Side-chain replacements in a minibinder against pyrophosphatase PpaX

An aspartate stands out on one helix of pyrophosphatase PpaX, beside a surface rich in alanine. A 63-residue minibinder was modelled against this site. All structures, and all verdicts on whether binding rose, fell or held steady, came from computation rather than experiment.

Target sequence: MSDLRLVIFDVDGTLVDSQAEIVAAMTAAFAAEALVLPDRQRLLSIVGLSLDVAMARLCPDEPPDRHPRLVQAYKDAYMDLRGADGKGELSPLYPGARAALDALAGQDNTLLAVATGKSRRGLDKILERHGLRGMFHSEQVADDHPSKPNPSMILTALNETGTDARAAVMIGDTTFDMDMGRAAGVRTIGVAWGYHDADSLRPDLLIDDFADLLPAIDQLTGSRP

Starting binder: MYTKEERKELLVIVVPLLLNRFVRKVKEKKKEKGEDFTEEDFEEIAEETIKLIKKAAKDLGLD

Structure prediction before any mutation:
């Protein structure tokens, strides 16, 4: 009997390139609140955090009551974007992501999960857009958890799938993902193509291309196809 | 760093968001004021929206 393993993915900056969508919604929100838009690097630096935490980090000198208004303005803009982009053109999958997911889904000993800063509605829309509904055995969203890097999402995914932390790996592009994985006691794979600087991630393994993902998982879990 | 063409593409995405906000603001003001809703109320919201579009363009580096 093969030992089960769990492969846990972040979404934004790992599976989907959501830069244009995030920057557009932030541009609309900061304009509506008469605030100076942070540069692209700062905007992408907070992706993966809960919106309230993200806005507090982006605007630390603003009064605390400004942050909820900015969160609401962003949500309004983001919802309008999701309604207009039925084919996922603003948030395409990264090259090789679909092939890697399909290959993993074809393995009898491999379970898949998501741990994302997206809401349930946001995740459902992305999965629908890319034909990925039903692929993940566990889907953990921001609505149900403290913000990353709290390990809650991963711990819940382990419990729901009945997998041992030593047979699980968290795949992500931010220090929030890496810290979350370590706090949960799972192995970490960092991806170099996402929103945080690859040099800052300090994962158990770093990969440059989805083509390297399956070998990296095999190395860290000790499992074979 | 975005190219100028990428910044234009972003503005094309942002403008509809601000126009949807305009529609929401008009509907909210009509609901709030009912029969007291005026042409001046409408013009005020429209002028705000134009200012937001100009700000977005500036923030994206297109001015």
């Amino acid at each position: 009997m093969s030992d089960l393993r769990l492969v846990i993915f972040d979404v934004d900056g790992t599976l989907v390139d959501s830069q244009a969508e995030i920057v557009a919604a932030m541009t609309a929100a900061f304009a509506a609140e008469a605030l100076v838009l942070p540069d692209r690097q700062r905007l992408l630096s907070i992706v993966g955090l809960s919106l309230d935490v993200a806005m507090a980090r982006l605007c630390p000198d603003e009064p605390p009551d400004r942050h909820p208004r900015l969160v609401q303005a962003y949500k309004d803009a983001y919802m309008d974007l999701r309604g207009a982009d039925g084919k996922g053109e603003l948030s395409p999958l990264y090259p090789g992501a679909r092939a890697a997911l399909d290959a993993l889904a074809g393995q009898d000993n491999t379970l898949l999960a998501v741990a994302t800063g997206k809401s349930r509605r946001g995740l459902d829309k992305i999965l629908e857009r890319h034909g990925l509904r039903g692929m993940f055995h566990s889907e953990q969203v921001a609505d149900d958890h403290p913000s990353k890097p709290n390990p809650s999402m991963i711990l819940t995914a382990l419990n729901e799938t009945g997998t041992d932390a030593r047979a699980a790996v968290m795949i992500g592009d931010t220090t929030f993902d890496m810290d979350m994985g370590r706090a949960a006691g799972v192995r970490t794979i960092g991806v170099a193509w996402g929103y945080h600087d690859a040099d800052s991630l300090r994962p158990d393994l770093l990969i440059d291309d989805f083509a390297d993902l399956l070998p990296a998982i095999d190395q860290l879990t000790g499992s074979r196809p | 760093m975005y190219t100028k063409e990428e910044r234009k593409e972003l503005l094309v995405i942002v403008v509809p968001l601000l126009l949807n906000r305009f529609v929401r603001k008009v509907k909210e003001k009509k609901k709030e004021k009912g029969e007291d809703f005026t042409e001046e109320d409408f013009e005020e919201i429209a002028e705000e929206t134009i200012k937001l579009i100009k700000k977005a363009a500036k923030d994206l580096g297109l001015d």

Each round made replacements in the template, the best binder up to that point.

Round 1 tested R24K+A56K+L60S. On the binder's first helix, R24 lay against target D76 and formed a salt bridge with D80; on its second, A56 grazed target T27 and L60 rested on it. The variant was a far poorer predicted binder. No reliable pose emerged, so the loss could not be traced to any one replacement.

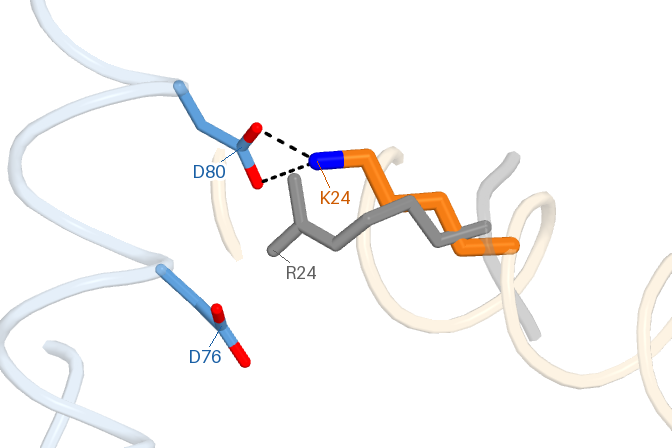
R24K near target D76 and D80, with the old side chain gray, the new one orange and target residues blue. The close-ups each come from a single predicted structure, whose polar contacts are dashed; a bond that most other predictions lack is treated as absent in the text.

Round 2 introduced Y2Q+L17F+L52F. Y2, in the binder's opening loop, touched target V23 and R40; first-helix L17 met target A24, A28, D80 and L81, and second-helix L52 met target A32. Predicted binding was much weaker, and the complex could not be modelled confidently. The new rings may have been too bulky, or the tyrosine may have been missed.

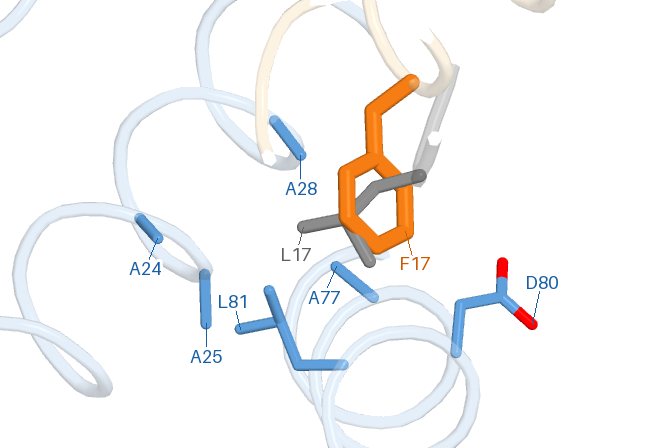
L17F among target A24, A28, D80 and L81.

In round 3, M1K+L17R+D59E altered the same leucine, the terminal methionine that brushed target R40, and a second-helix aspartate lying on target L37. This design was predicted to bind far more weakly. It had no dependable pose, though placing arginine among largely nonpolar neighbours was one plausible cost.

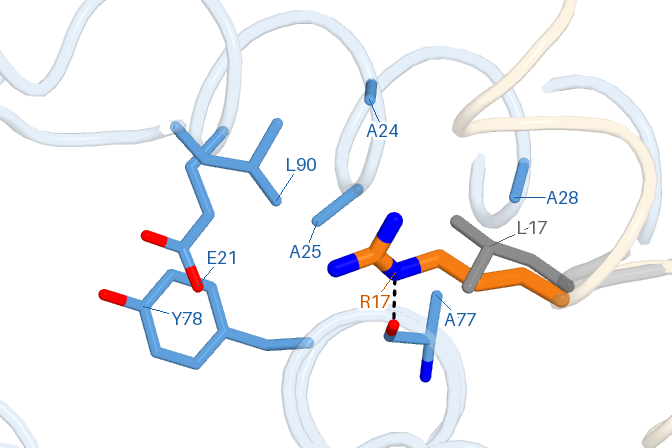
L17R near target A24, A28 and A77.

Round 4 made only L10I, at a first-helix leucine that contacted target A20 and V23. The result was a better predicted binder and became the template. I10 sat against target V23 and A24, binder N20 gained a hydrogen bond to the target D80 backbone, and binder L52 moved onto target A31. Binder V14 and L18 drew away from target A28, and L17 from target A24. Isoleucine branches closer to the backbone than leucine, which may have seated the helix better on this shallow surface.

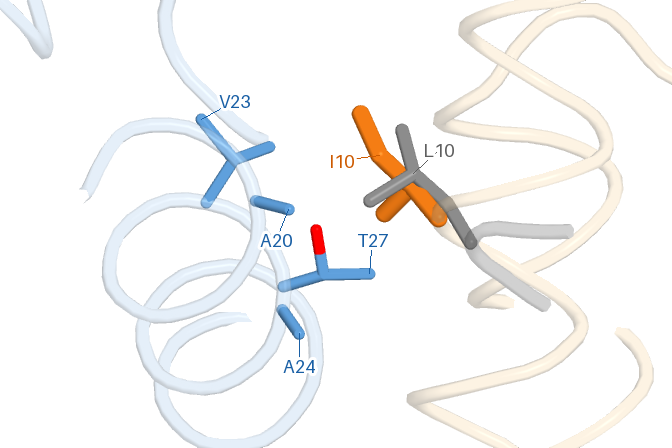
L10I beside target A20, V23, A24 and T27.

Round 5 tried N20G, removing the first-helix side chain that touched target D80 and bonded to its backbone. Predicted binding weakened sharply. Glycine scarcely reached D80, and binder V14, L17 and L18 regained their earlier alanine contacts. In this template, the hydrogen bond may have helped hold the adjusted seating.

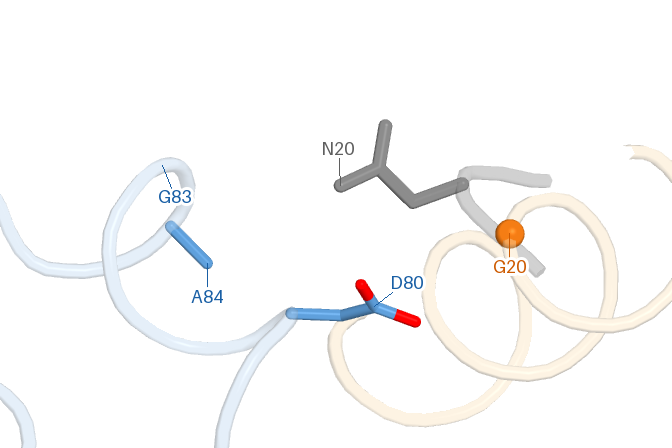
N20G near target D80, G83 and A84.

Round 6 combined I13F+L18S+L52E. On the binder's first helix, I13 contacted target A24 and L90 while L18 skimmed A28; L52 lay on target A31. The combination proved a much poorer predicted binder, with no trustworthy pose. Crowding by phenylalanine and polar groups facing alanines were both possible causes.

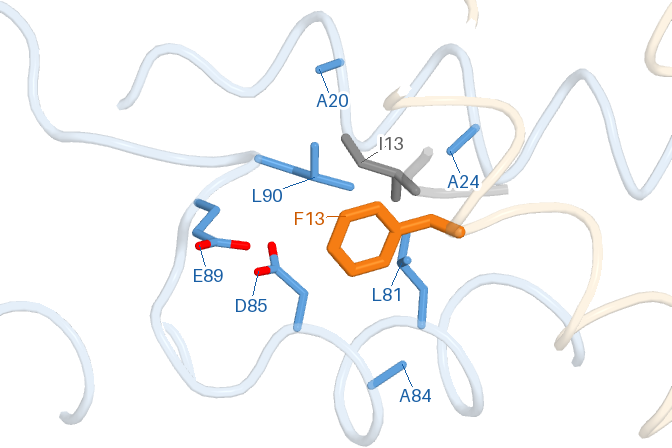
I13F among target A20, A24, L81 and L90.

Round 7 paired N20G+R21Y, replacing the hydrogen-bonding asparagine and a neighbouring arginine that lightly touched target A32 and D80. The pair was predicted to bind much more weakly and could not be placed with confidence. N20G alone had already been costly in this template, so the tyrosine's effect remained unclear.

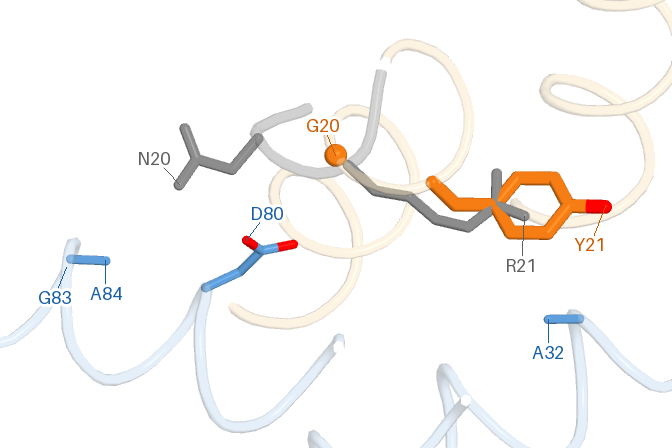
N20G+R21Y near target A32, D80 and A84.

In round 8, L17H+R24W replaced the leucine now touching target A28, A77, D80 and L81, and the arginine bridging to D80. A far poorer predicted binder resulted. H17 contacted target A77 and hydrogen-bonded to D80, but lost A28 and L81, while W24 found no stable partner. Binder N20 still bonded to D80, though no longer through its backbone. The new polar contacts apparently could not offset the lost salt bridge and nonpolar packing.

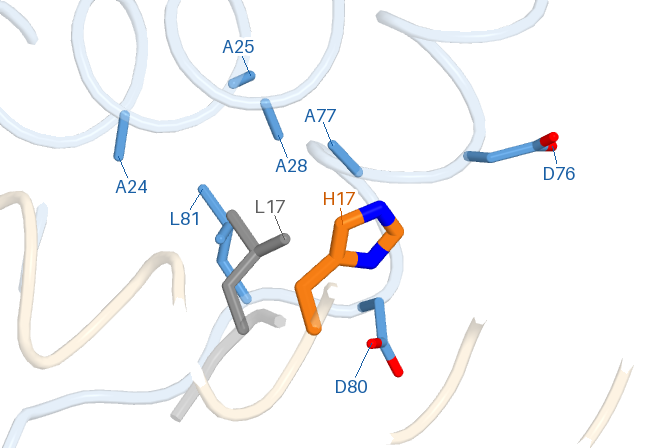
L17H near target A28, A77, D80 and L81.

Round 9 tested M1G+P16I+L17I. Binder M1 brushed target R40, first-helix P16 brushed target A84, and L17 had the same partners as in round 8. The variant was predicted to bind more tightly, and all three replacements were carried forward. G1 and I16 stayed marginal, I17 fitted against target A24, A77 and L81, and binder I13 also reached L81. Isoleucine may have suited this nonpolar patch, and removing proline may have steadied the helix, but the contributions were not separated.

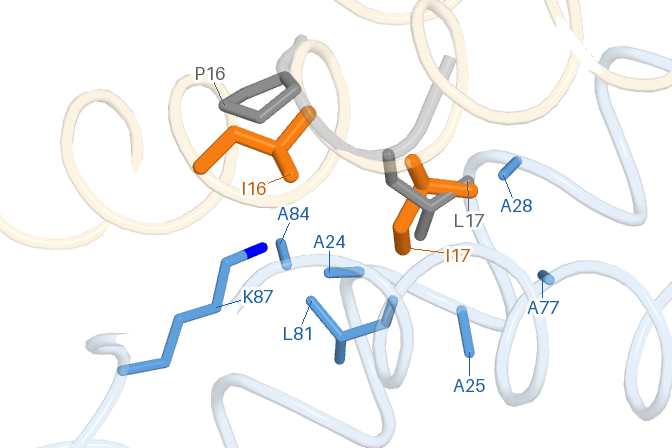
L17I and P16I near target A24, A77, L81 and A84.

Round 10 applied Y2F+N20G to the tyrosine on target V23 and R40 and the asparagine bonded to the target D80 backbone. This gave a better predicted binder, which became the template. F2 kept the tyrosine's partners and added target Q19, while G20 only grazed D80. Binder E6 gained a hydrogen bond to target Q19, E9 reached target A20, and I16 reached target L81. These contacts may have made the asparagine dispensable, although both the template and the accompanying replacement differed from the earlier N20G rounds.

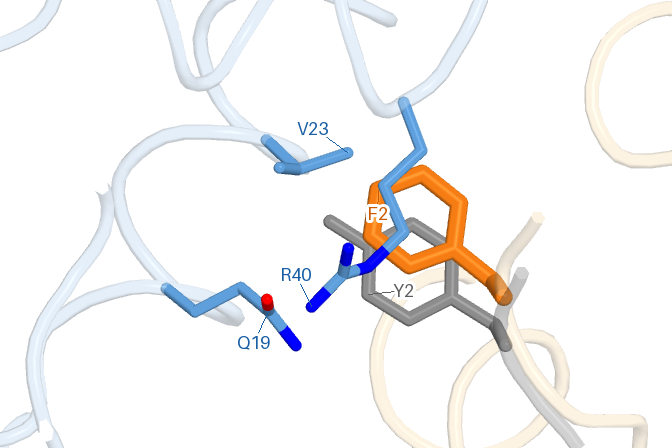
Y2F beside target Q19, V23 and R40.

Round 11 made A56L, enlarging the second-helix alanine that just reached target T27. The design was predicted to bind far more weakly. L56 contacted target T27 and A31, but binder L52 and K55 lost A31, and binder R24 lost target D76. The leucine probably acted as a wedge where only a small side chain fitted.

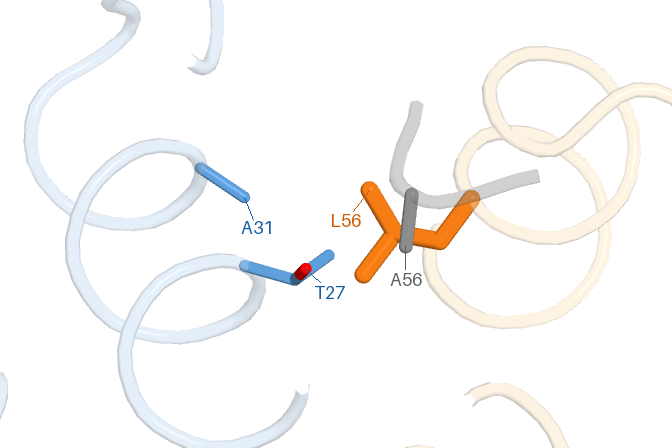
L56 of the A56L variant beside target T27 and A31.

Round 12 was the reversion I10L, where isoleucine now touched target A20, V23 and A24. The revertant was a poorer predicted binder. L10 lost target A24, and although binder I17 gained target A28, binder F2 and E6 left target Q19 and E9 left target A20. As in round 4, isoleucine seemed to position the first helix better.

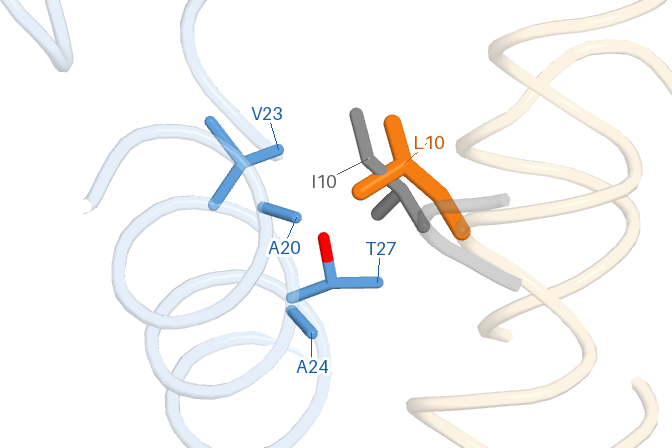
I10L beside target A20, V23, A24 and T27.

Round 13 combined R24H+K55A. Binder R24 held its salt bridge to target D80, while second-helix K55 lay along target A31 and A34 and hydrogen-bonded to the L35 backbone. Predicted binding fell steeply. Neither new residue kept a steady target contact, and the bond from binder E6 to target Q19 also disappeared. Both side chains probably lacked the necessary reach and charge.

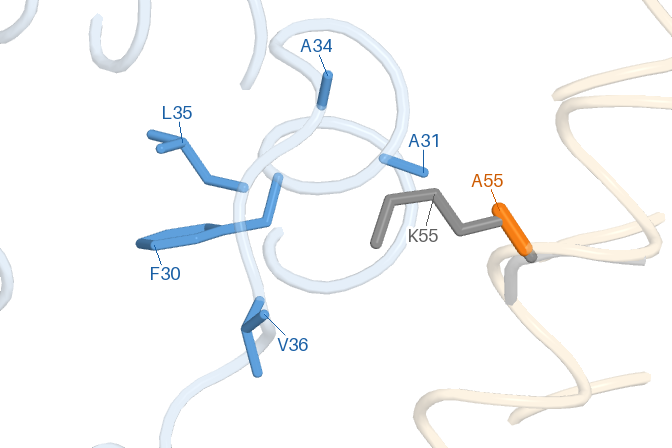
K55A near target A31, A34 and L35.

Round 14 tested L18F+R24A, at the leucine skimming target A28 and the arginine on target D76 and D80. It yielded a much poorer predicted binder. F18 settled on target A28, but binder A24 had no lasting contact. Binder R21 took up a salt bridge with target D80, while I17 shifted from target A24 toward A28 and D80, and I16 left target L81. The substitute bridge may have come at the expense of the helix's packing.

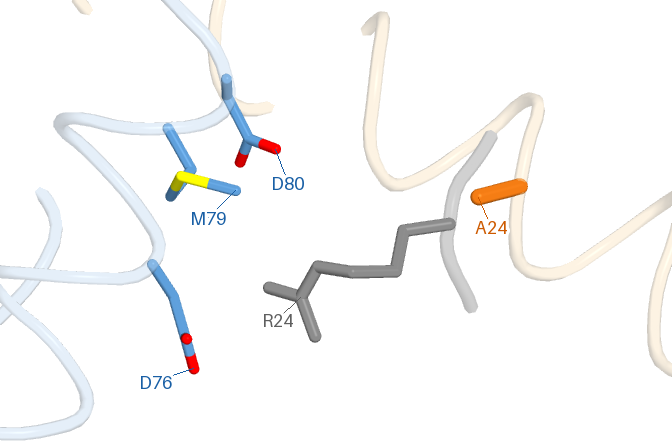
R24A near target D76, M79 and D80.

Round 15 introduced E9L+R21N+K55W. Binder E9 rested on target A20, R21 lightly touched target A32 and D80, and K55 bonded to the target L35 backbone. The variant was predicted to bind far more weakly. Without a credible pose the cause remained uncertain, though tryptophan was unlikely to reproduce the lysine's bond.

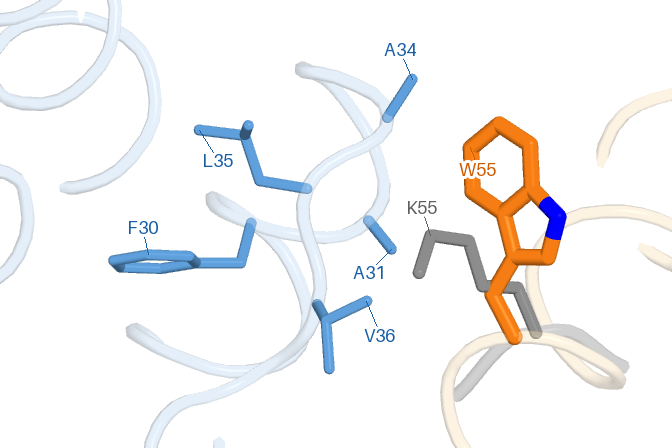
K55W near target A31, A34 and L35, with the variant laid onto the earlier design's pose.

The best design was that of round 10, carrying M1G+Y2F+L10I+P16I+L17I+N20G. It was a far better predicted binder than the starting design, with a confidently modelled interface.

Final binder: GFTKEERKEILVIVVIILLGRFVRKVKEKKKEKGEDFTEEDFEEIAEETIKLIKKAAKDLGLD

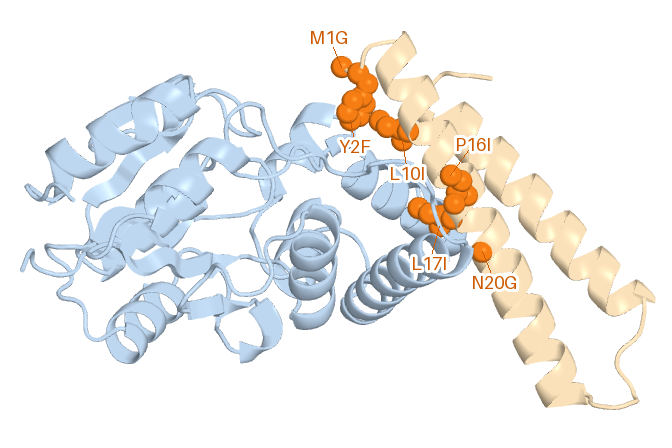
The final complex, with the target pale blue, the binder pale orange and side chains differing from the start as orange spheres.

Overall, the predictions favored medium-sized, branched nonpolar side chains at binder positions 10, 13, 14 and 17, covering target A20, V23, A24, T27, A77, L81 and L90. The clearest preference was for isoleucine over leucine at position 10. Binder F2 and E6 extended the interface to target Q19, and I16 added packing on L81. Long, positively charged side chains flanked this core, with binder R24 bridging to target D80 and K55 bonding to the target L35 backbone. Every variant replacing either fared much worse, though always alongside other replacements.

The predictions argued against enlarging binder A56 to leucine and, less directly, against aromatic or polar residues at positions 13 and 17. Glycine at binder position 20 was costly alone and was accepted only together with Y2F in the repacked template.